User: The target is a GCN5 family acetyltransferase from an unclassified Mesorhizobium.

Target sequence: MNIREANSADVEAISQLHIASAQQTYAHILPRSYLFERMPTERRLLWQERLMNPSRSEQHLVFVAENASREVCGFLAVVFDDTDPWGAFIHNLHIAATHQRRGIARRLLTEAVAQVPAAMLKKGVHLLVYEQNLNARALYDRLGGVVKEQVEESVDGEVPVYLLRYVWSSLSAFRCQVTQIERSAT

Starting minibinder: MKEDIRERLILPNGKVVAFAYYSEEEEKLIIFYDGDYAEEAEEFGKRLKEKYGLDYEPIKLLND

The two are predicted to dock like this:
């Protein structure tokens, strides 16, 4: 298992993983027509934009996890914006269904924390998770995250869905909890 | 060429909050934007319409 920064050669692998993960995880959260008809094109264009630009800002970093066969089996996107009141934003975290429960999320989160700029070291970490994504919420609860906000989303004017903002006010506490997950999972 | 259009909305702090491409199927510019920046994305679309003479549609990126 290897963790590295993504590059433009990873566009297709990351796009396919993101699409498959969302279709599997959000099947009872988001409209199926969106997940299967619109989202794939949107995510391919997103990752082309994020990864094919020649100058990547420190404000948006992407990491991949590769298995022994050099297959991308997980990725994480993190945003460092010094105006963000909660600190580092975990924008995306997705693990291939066939590689879950192998500590890949822990390793990706560890790398994201290691890259936090000096200007943001006294801030925390936050992310958004769909309220109905119970498995992801269970993880964030175990990491000691505190729900601070509910955010509404809707697709094509349909019934809204809700996201919860999990916040960790201390970067060092977050790192400590991420390390302890592997011990508990054994 | 229209299919080569690549435009980004970059804030003074370097944050990319929107990007645009031409959709042949829709015959317009599609502008994907960060949901916190809907007003900026609309202003961006108006500037691109003036620059290229093309209609635009902003599309909010979901948090997934």
């Amino acid at each position: 298992m290897n963790i590295r920064e993504a590059n433009s050669a990873d566009v297709e692998a990351i796009s396919q993983l993101h699409i498959a993960s969302a279709q599997q995880t959000y099947a009872h959260i988001l409209p199926r027509s969106y997940l299967f008809e619109r989202m794939p094109t949107e995510r391919r264009l997103l990752w082309q934009e994020r990864l094919m630009n020649p100058s990547r800002s420190e404000q948006h970093l992407v990491f991949v996890a590769e298995n022994a066969s050099r297959e991308v089996c997980g990725f994480l996107a993190v945003v460092f914006d010094d105006t963000d009141p909660w600190g580092a934003f975990i924008h995306n975290l997705h693990i291939a269904a066939t590689h879950q429960r192998r500590g890949i999320a822990r390793r990706l989160l560890t790398e994201a924390v290691a890259q936090v700029p000096a200007a943001m070291l006294k801030k925390g970490v936050h992310l958004l998770v769909y309220e109905q994504n119970l498995n992801a919420r269970a993880l964030y609860d175990r990491l000691g995250g505190v729900v601070k906000e509910q955010v509404e989303e809707s697709v094509d004017g349909e019934v809204p869905v809700y996201l919860l903002r999990y916040v960790w006010s201390s970067l060092s506490a977050f790192r400590c909890q991420v390390t302890q997950i592997e011990r508990s999972a054994t | 060429m229209k299919e080569d259009i690549r435009e980004r909305l970059i804030l003074p702090n370097g944050k990319v909050v929107a990007f645009a491409y031409y959709s042949e199927e829709e015959e317009k510019l599609i502008i994907f934007y960060d949901g916190d920046y809907a007003e900026e994305a609309e202003e961006f679309g108006k500037r691109l319409k003036e620059k290229y003479g093309l209609d635009y549609e902003p599309i909010k990126l979901l948090n997934d």

Advisor: Every structure and binding label here is a prediction from modeling, not a measurement.

User: The first step mutates the binder with Y21E and L61T. Y21 rests against target L45, and L61 grazes target R43 and L46. Is the predicted result gain, loss or neutral?

Advisor: A large loss, with no reliable pose. Replacing a ring beside L45 with an acid may be costly, but L61T could also contribute.

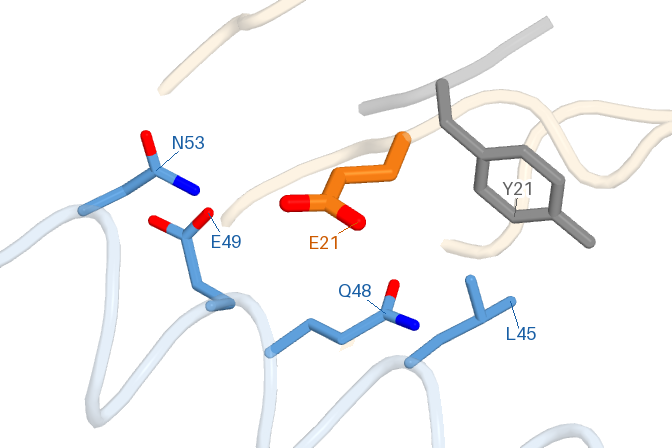
Y21E near target L45 and E49, with the old side chain gray, the new one orange and target residues blue. Dashes in these pictures mark polar contacts in a single prediction; some don't hold up in repeat predictions, and the text doesn't count them.

User: Binder F19 contacts target L45, L46 and E49, K60 brushes E152, and L62 lies against Y34, E153 and V155. With F19T, K60H and L62I, which way would predicted binding move?

Advisor: Probably nowhere, so the start remains the incumbent. In a shifted pose, T19 only skims target E49, H60 hydrogen-bonds to E153 and I62 meets Y130. Binder R8 loses its salt bridge to E49, but new contacts may compensate.

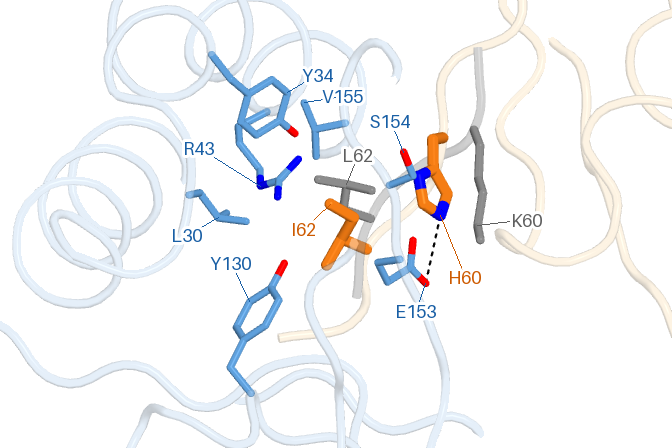
L62I and K60H near target Y34, Y130 and E153.

User: Binder R8 touches target N53 and salt-bridges E49, G14 grazes S57, and F19 covers L45, L46 and E49. Is R8T with G14Y and F19H a predicted affinity gain?

Advisor: No, predicted affinity falls sharply, and the placement is uncertain. The previous step tolerates losing both that bridge and the F19 ring, so those losses alone don't explain it.

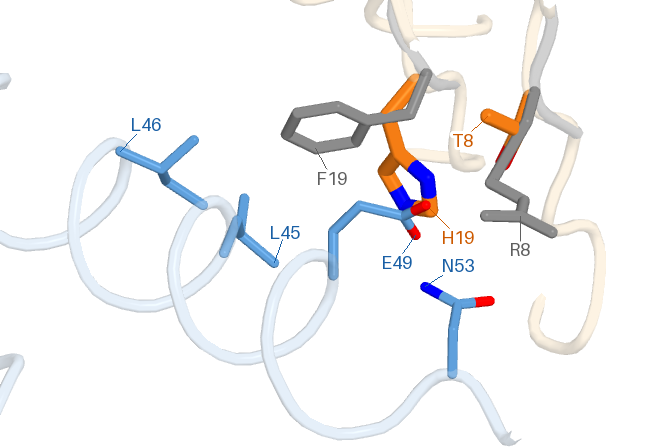
R8T and F19H overlaid on the earlier pose, near target L45, L46, E49 and N53.

User: Binder L62 sits against target Y34, E153 and V155, while N63 touches L128 and L163 and hydrogen-bonds to E153. Do L62R and N63L reduce predicted binding?

Advisor: Yes, they reduce it, leaving no dependable pose. Leucine cannot make asparagine's side-chain hydrogen bond, and arginine may suit the partly greasy site less well.

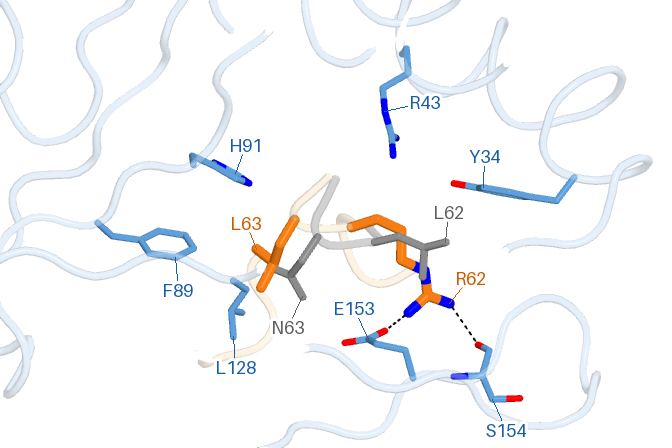
L62R and N63L near target Y34, L128 and E153.

User: Binder R8 pairs with target E49, and N63 bonds to target E153. How would you label the prediction for R8Y with N63D?

Advisor: A large loss, without a trustworthy pose. One mutation removes a positive charge and the other adds a negative one, each beside a target glutamate, so electrostatics is a plausible cause.

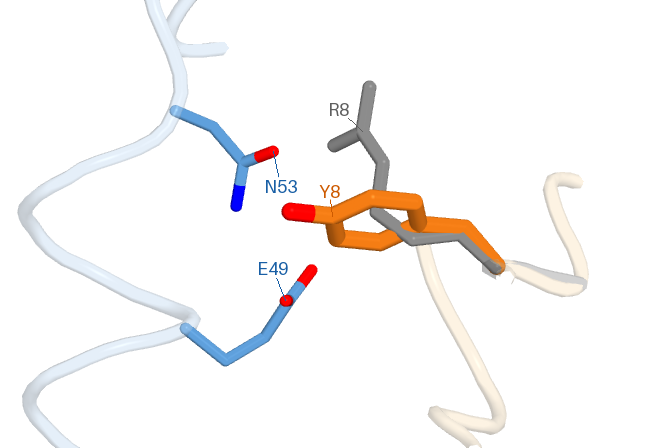
R8Y overlaid on the earlier pose, near target E49 and N53.

User: Binder Y21 leans on target L45, and L62 on Y34, E153 and V155. Where would Y21E with L62R take predicted binding?

Advisor: Downward, most likely. The pose shifts, and R62 salt-bridges target E153 and hydrogen-bonds to Y34. However, E21 gives up L45 and sits near target E49, where repulsion may outweigh those additions.

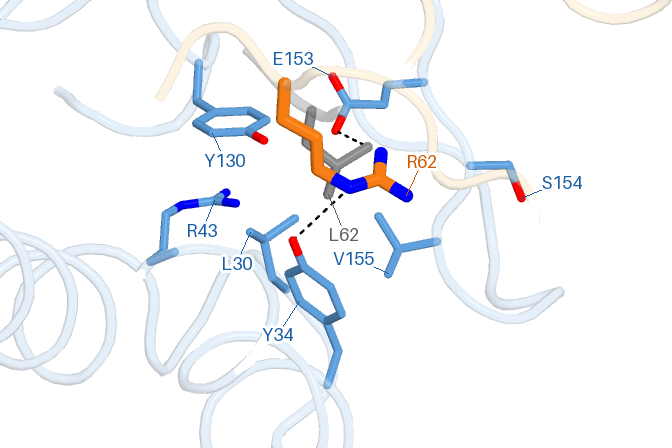
L62R near target Y34, E153 and V155.

User: Binder N63 contacts target L128, L163 and E153. D64 salt-bridges R43, and its backbone bonds to H18, Y26 and H94. Are N63Q and D64E expected to raise affinity?

Advisor: No, predicted affinity is about unchanged, and the incumbent stays. Q63 hydrogen-bonds to target R50 and H91 instead, while E64 keeps R43, H18, Y26 and H94 and adds Y130. This polar pocket seems to accept longer side chains of the same chemistry.

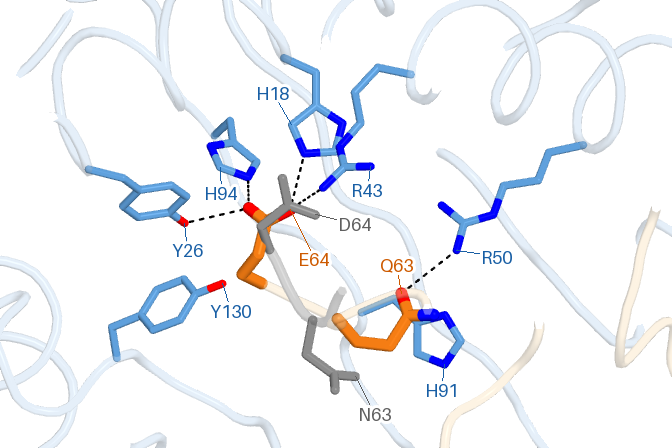
D64E and N63Q near target H18, Y26, R43, R50, H91 and H94.

User: Binder R8 contacts target E49 and N53, V16 has no steady partner, and Y21 touches L45. Do R8K, V16Q and Y21F weaken predicted binding?

Advisor: No, they strengthen it greatly, and this becomes the incumbent. In a shifted pose, F21 spans target L45 and E49, K8 lies against R56, and Q16 remains unengaged. Binder R6 takes over the E49 salt bridge, and F32 trades target E42 for L46. Dropping the hydroxyl may help the ring settle on the target's helix, though no mutation is isolated.

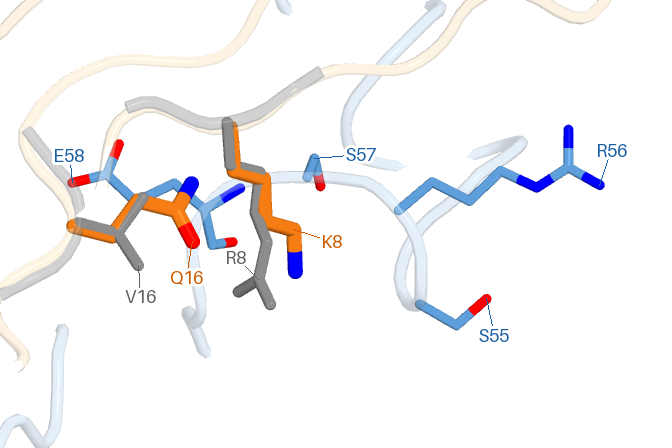
R8K and V16Q near target R56 and S57, with the old binder overlaid on the new pose.

User: Binder R6 now salt-bridges target E49 and touches N53 and the like-charged R56. K60 hydrogen-bonds to target S154's backbone. Is R6L with K60T a predicted gain, loss or neutral?

Advisor: A large loss, and no convincing pose emerges. Leucine cannot pair with E49, and threonine may be too short to reach S154.

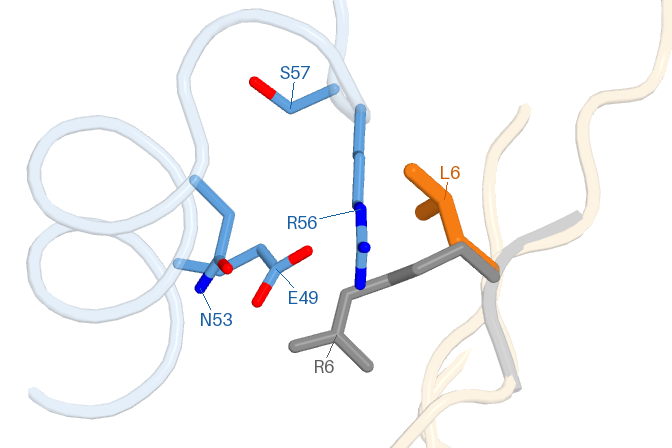
R6L overlaid on the earlier pose, near target E49, N53 and R56.

User: Binder N13 brushes target T83, F21 covers L45 and E49, and E25 salt-bridges R44. If the incumbent acquires N13G, F21M and E25V, how would predicted binding move?

Advisor: Steeply downward, most likely. G13 and V25 find no steady partners, and M21 touches target L45 and Q48. Binder R6 loses E49 and F32 loses L46, suggesting that the ring, the R44 bridge or both help hold this arrangement.

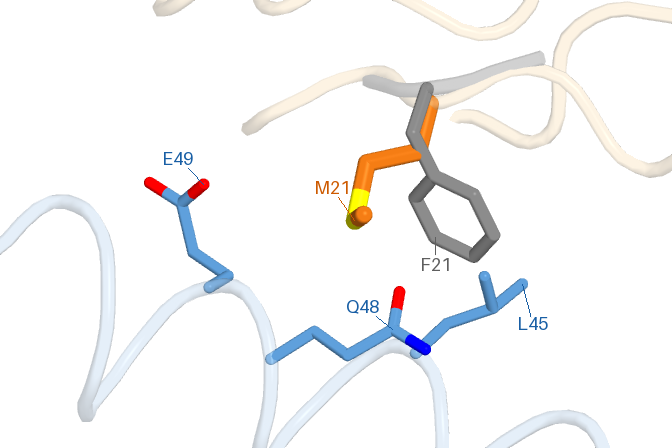
F21M near target L45, Q48 and E49, with the old binder overlaid on the new pose.

User: Binder F21 lies over target L45 and E49, E25 pairs with R44, and I59 touches E42. Is F21Q with E25Y and I59A a predicted affinity gain?

Advisor: No, predicted affinity drops heavily. The pose shifts, with Q21 hydrogen-bonding to target E49 and L45's backbone, Y25 meeting E37, and A59 only grazing R38 and E42. Binder K8 replaces R6 at E49, and F32 again loses L46. The new polar bonds apparently cannot repay the lost contacts.

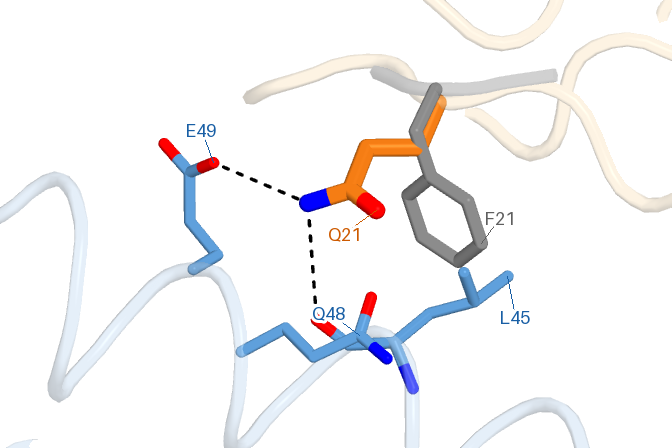
F21Q near target L45, Q48 and E49, with the old binder overlaid on the new pose.

User: Binder K8 touches target R56, F32 covers L45 and L46, and K60 bonds to S154. Do K8Y, F32V and K60L reduce predicted binding?

Advisor: Yes, greatly. Y8 hydrogen-bonds to target R56, V32 keeps only L46, and L60 contacts R43 and E153. As the pose shifts, binder L62 leaves Y34, E153 and V155. That displacement and thinner coverage of L45 are plausible causes.

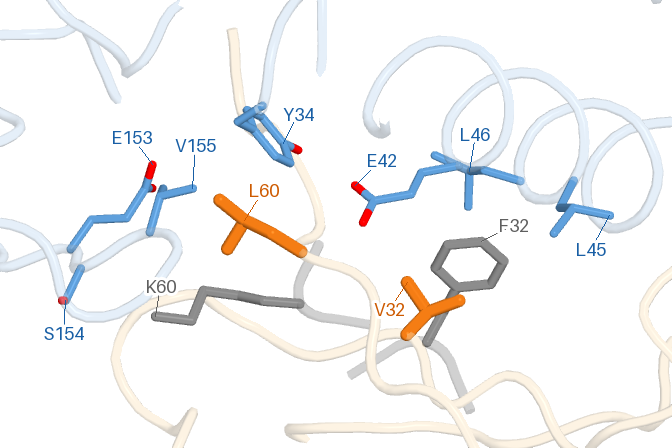
K60L and F32V near target L45, L46, E153 and S154.

User: Binder I30 rests on target L45, and N63 on L128 and L163. What label does the prediction give I30K with N63E?

Advisor: A large loss, with the pose unresolved. Both put charges beside leucines, and E63 may also repel target E153.

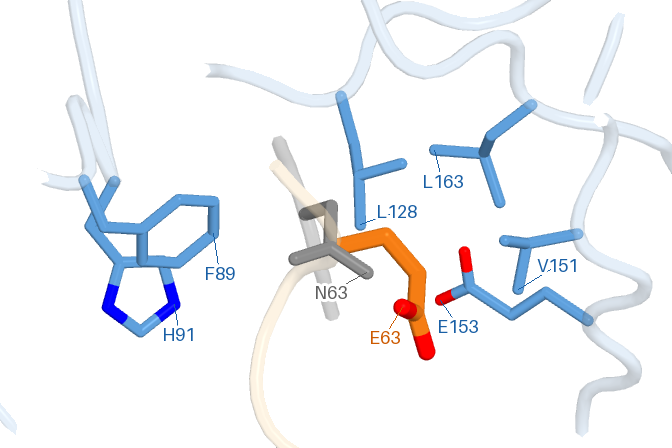
N63E overlaid on the earlier pose, near target L128, E153 and L163.

User: Binder A38 has no steady target contact, and L62 touches target Y34, E153 and V155. Which way would A38R with L62M move predicted binding?

Advisor: Upward, most likely, making this the incumbent. Binder R38 just reaches target D156, and M62 keeps Y34 and E153, while D64 sheds hydrogen bonds to H18 and Y26. Charge attraction or methionine's flexibility might help, but the contacts don't clearly explain the gain.

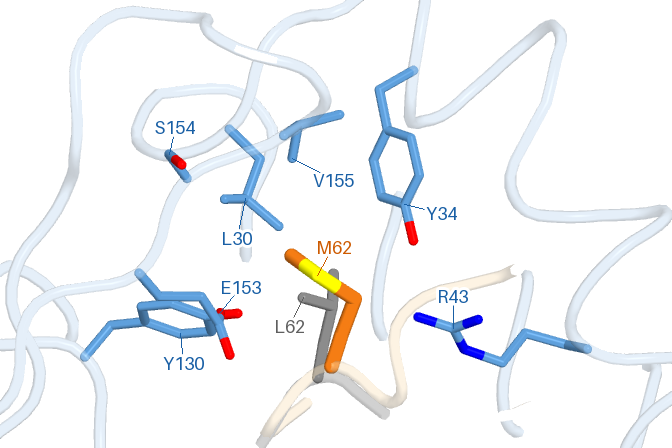
L62M near target Y34, E153 and V155.

User: Binder M62 contacts target Y34 and E153, while D64 salt-bridges R43, touches Y26 and bonds through its backbone to H18 and H94. Are M62Q and D64P expected to improve affinity?

Advisor: No, predicted affinity decreases. In a shifted pose, Q62 moves to target F89, H91 and L128, while P64 touches Y130 and L163 and bonds to Y26 through its backbone. Proline cannot pair with R43, which may unseat the binder's tail.

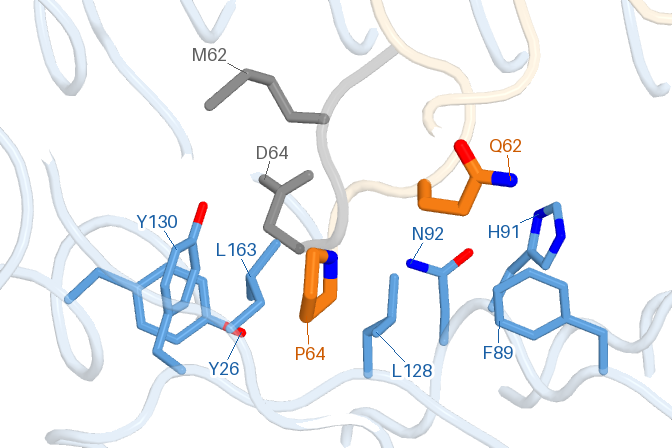
D64P and M62Q near target Y26, F89, H91, Y130 and L163.

User: Which design is best overall, and what does this target want?

Advisor: The best carries R8K, V16Q, Y21F, A38R and L62M. It has a confident modeled interface and is predicted to bind far better than the start.

Final sequence: MKEDIREKLILPNGKQVAFAFYSEEEEKLIIFYDGDYREEAEEFGKRLKEKYGLDYEPIKLMND

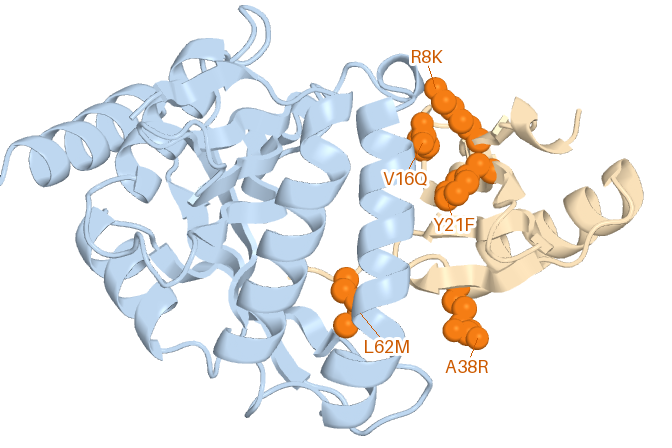
The final complex, with the target pale blue, the binder pale orange and side chains that differ from the start as orange spheres.

The predictions favor a hydrophobic binder sheet against the target helix bearing L45, L46 and E49, using F21, I30 and F32, with R6 alongside to pair with E49. Position 19 seems more forgiving.

Near the binder's tail, they favor K60 bonding to target S154, a nonpolar residue such as methionine at 62 against Y34, a neutral amide at 63, and an acid at 64 pairing with R43 in the pocket lined by H18, Y26 and H94.

They disfavor acids at binder positions 21 and 63, losing the rings at 21 or 32, lysine at 30, arginine or glutamine at 62, and proline at 64. Every step combines mutations, so these preferences remain inferences.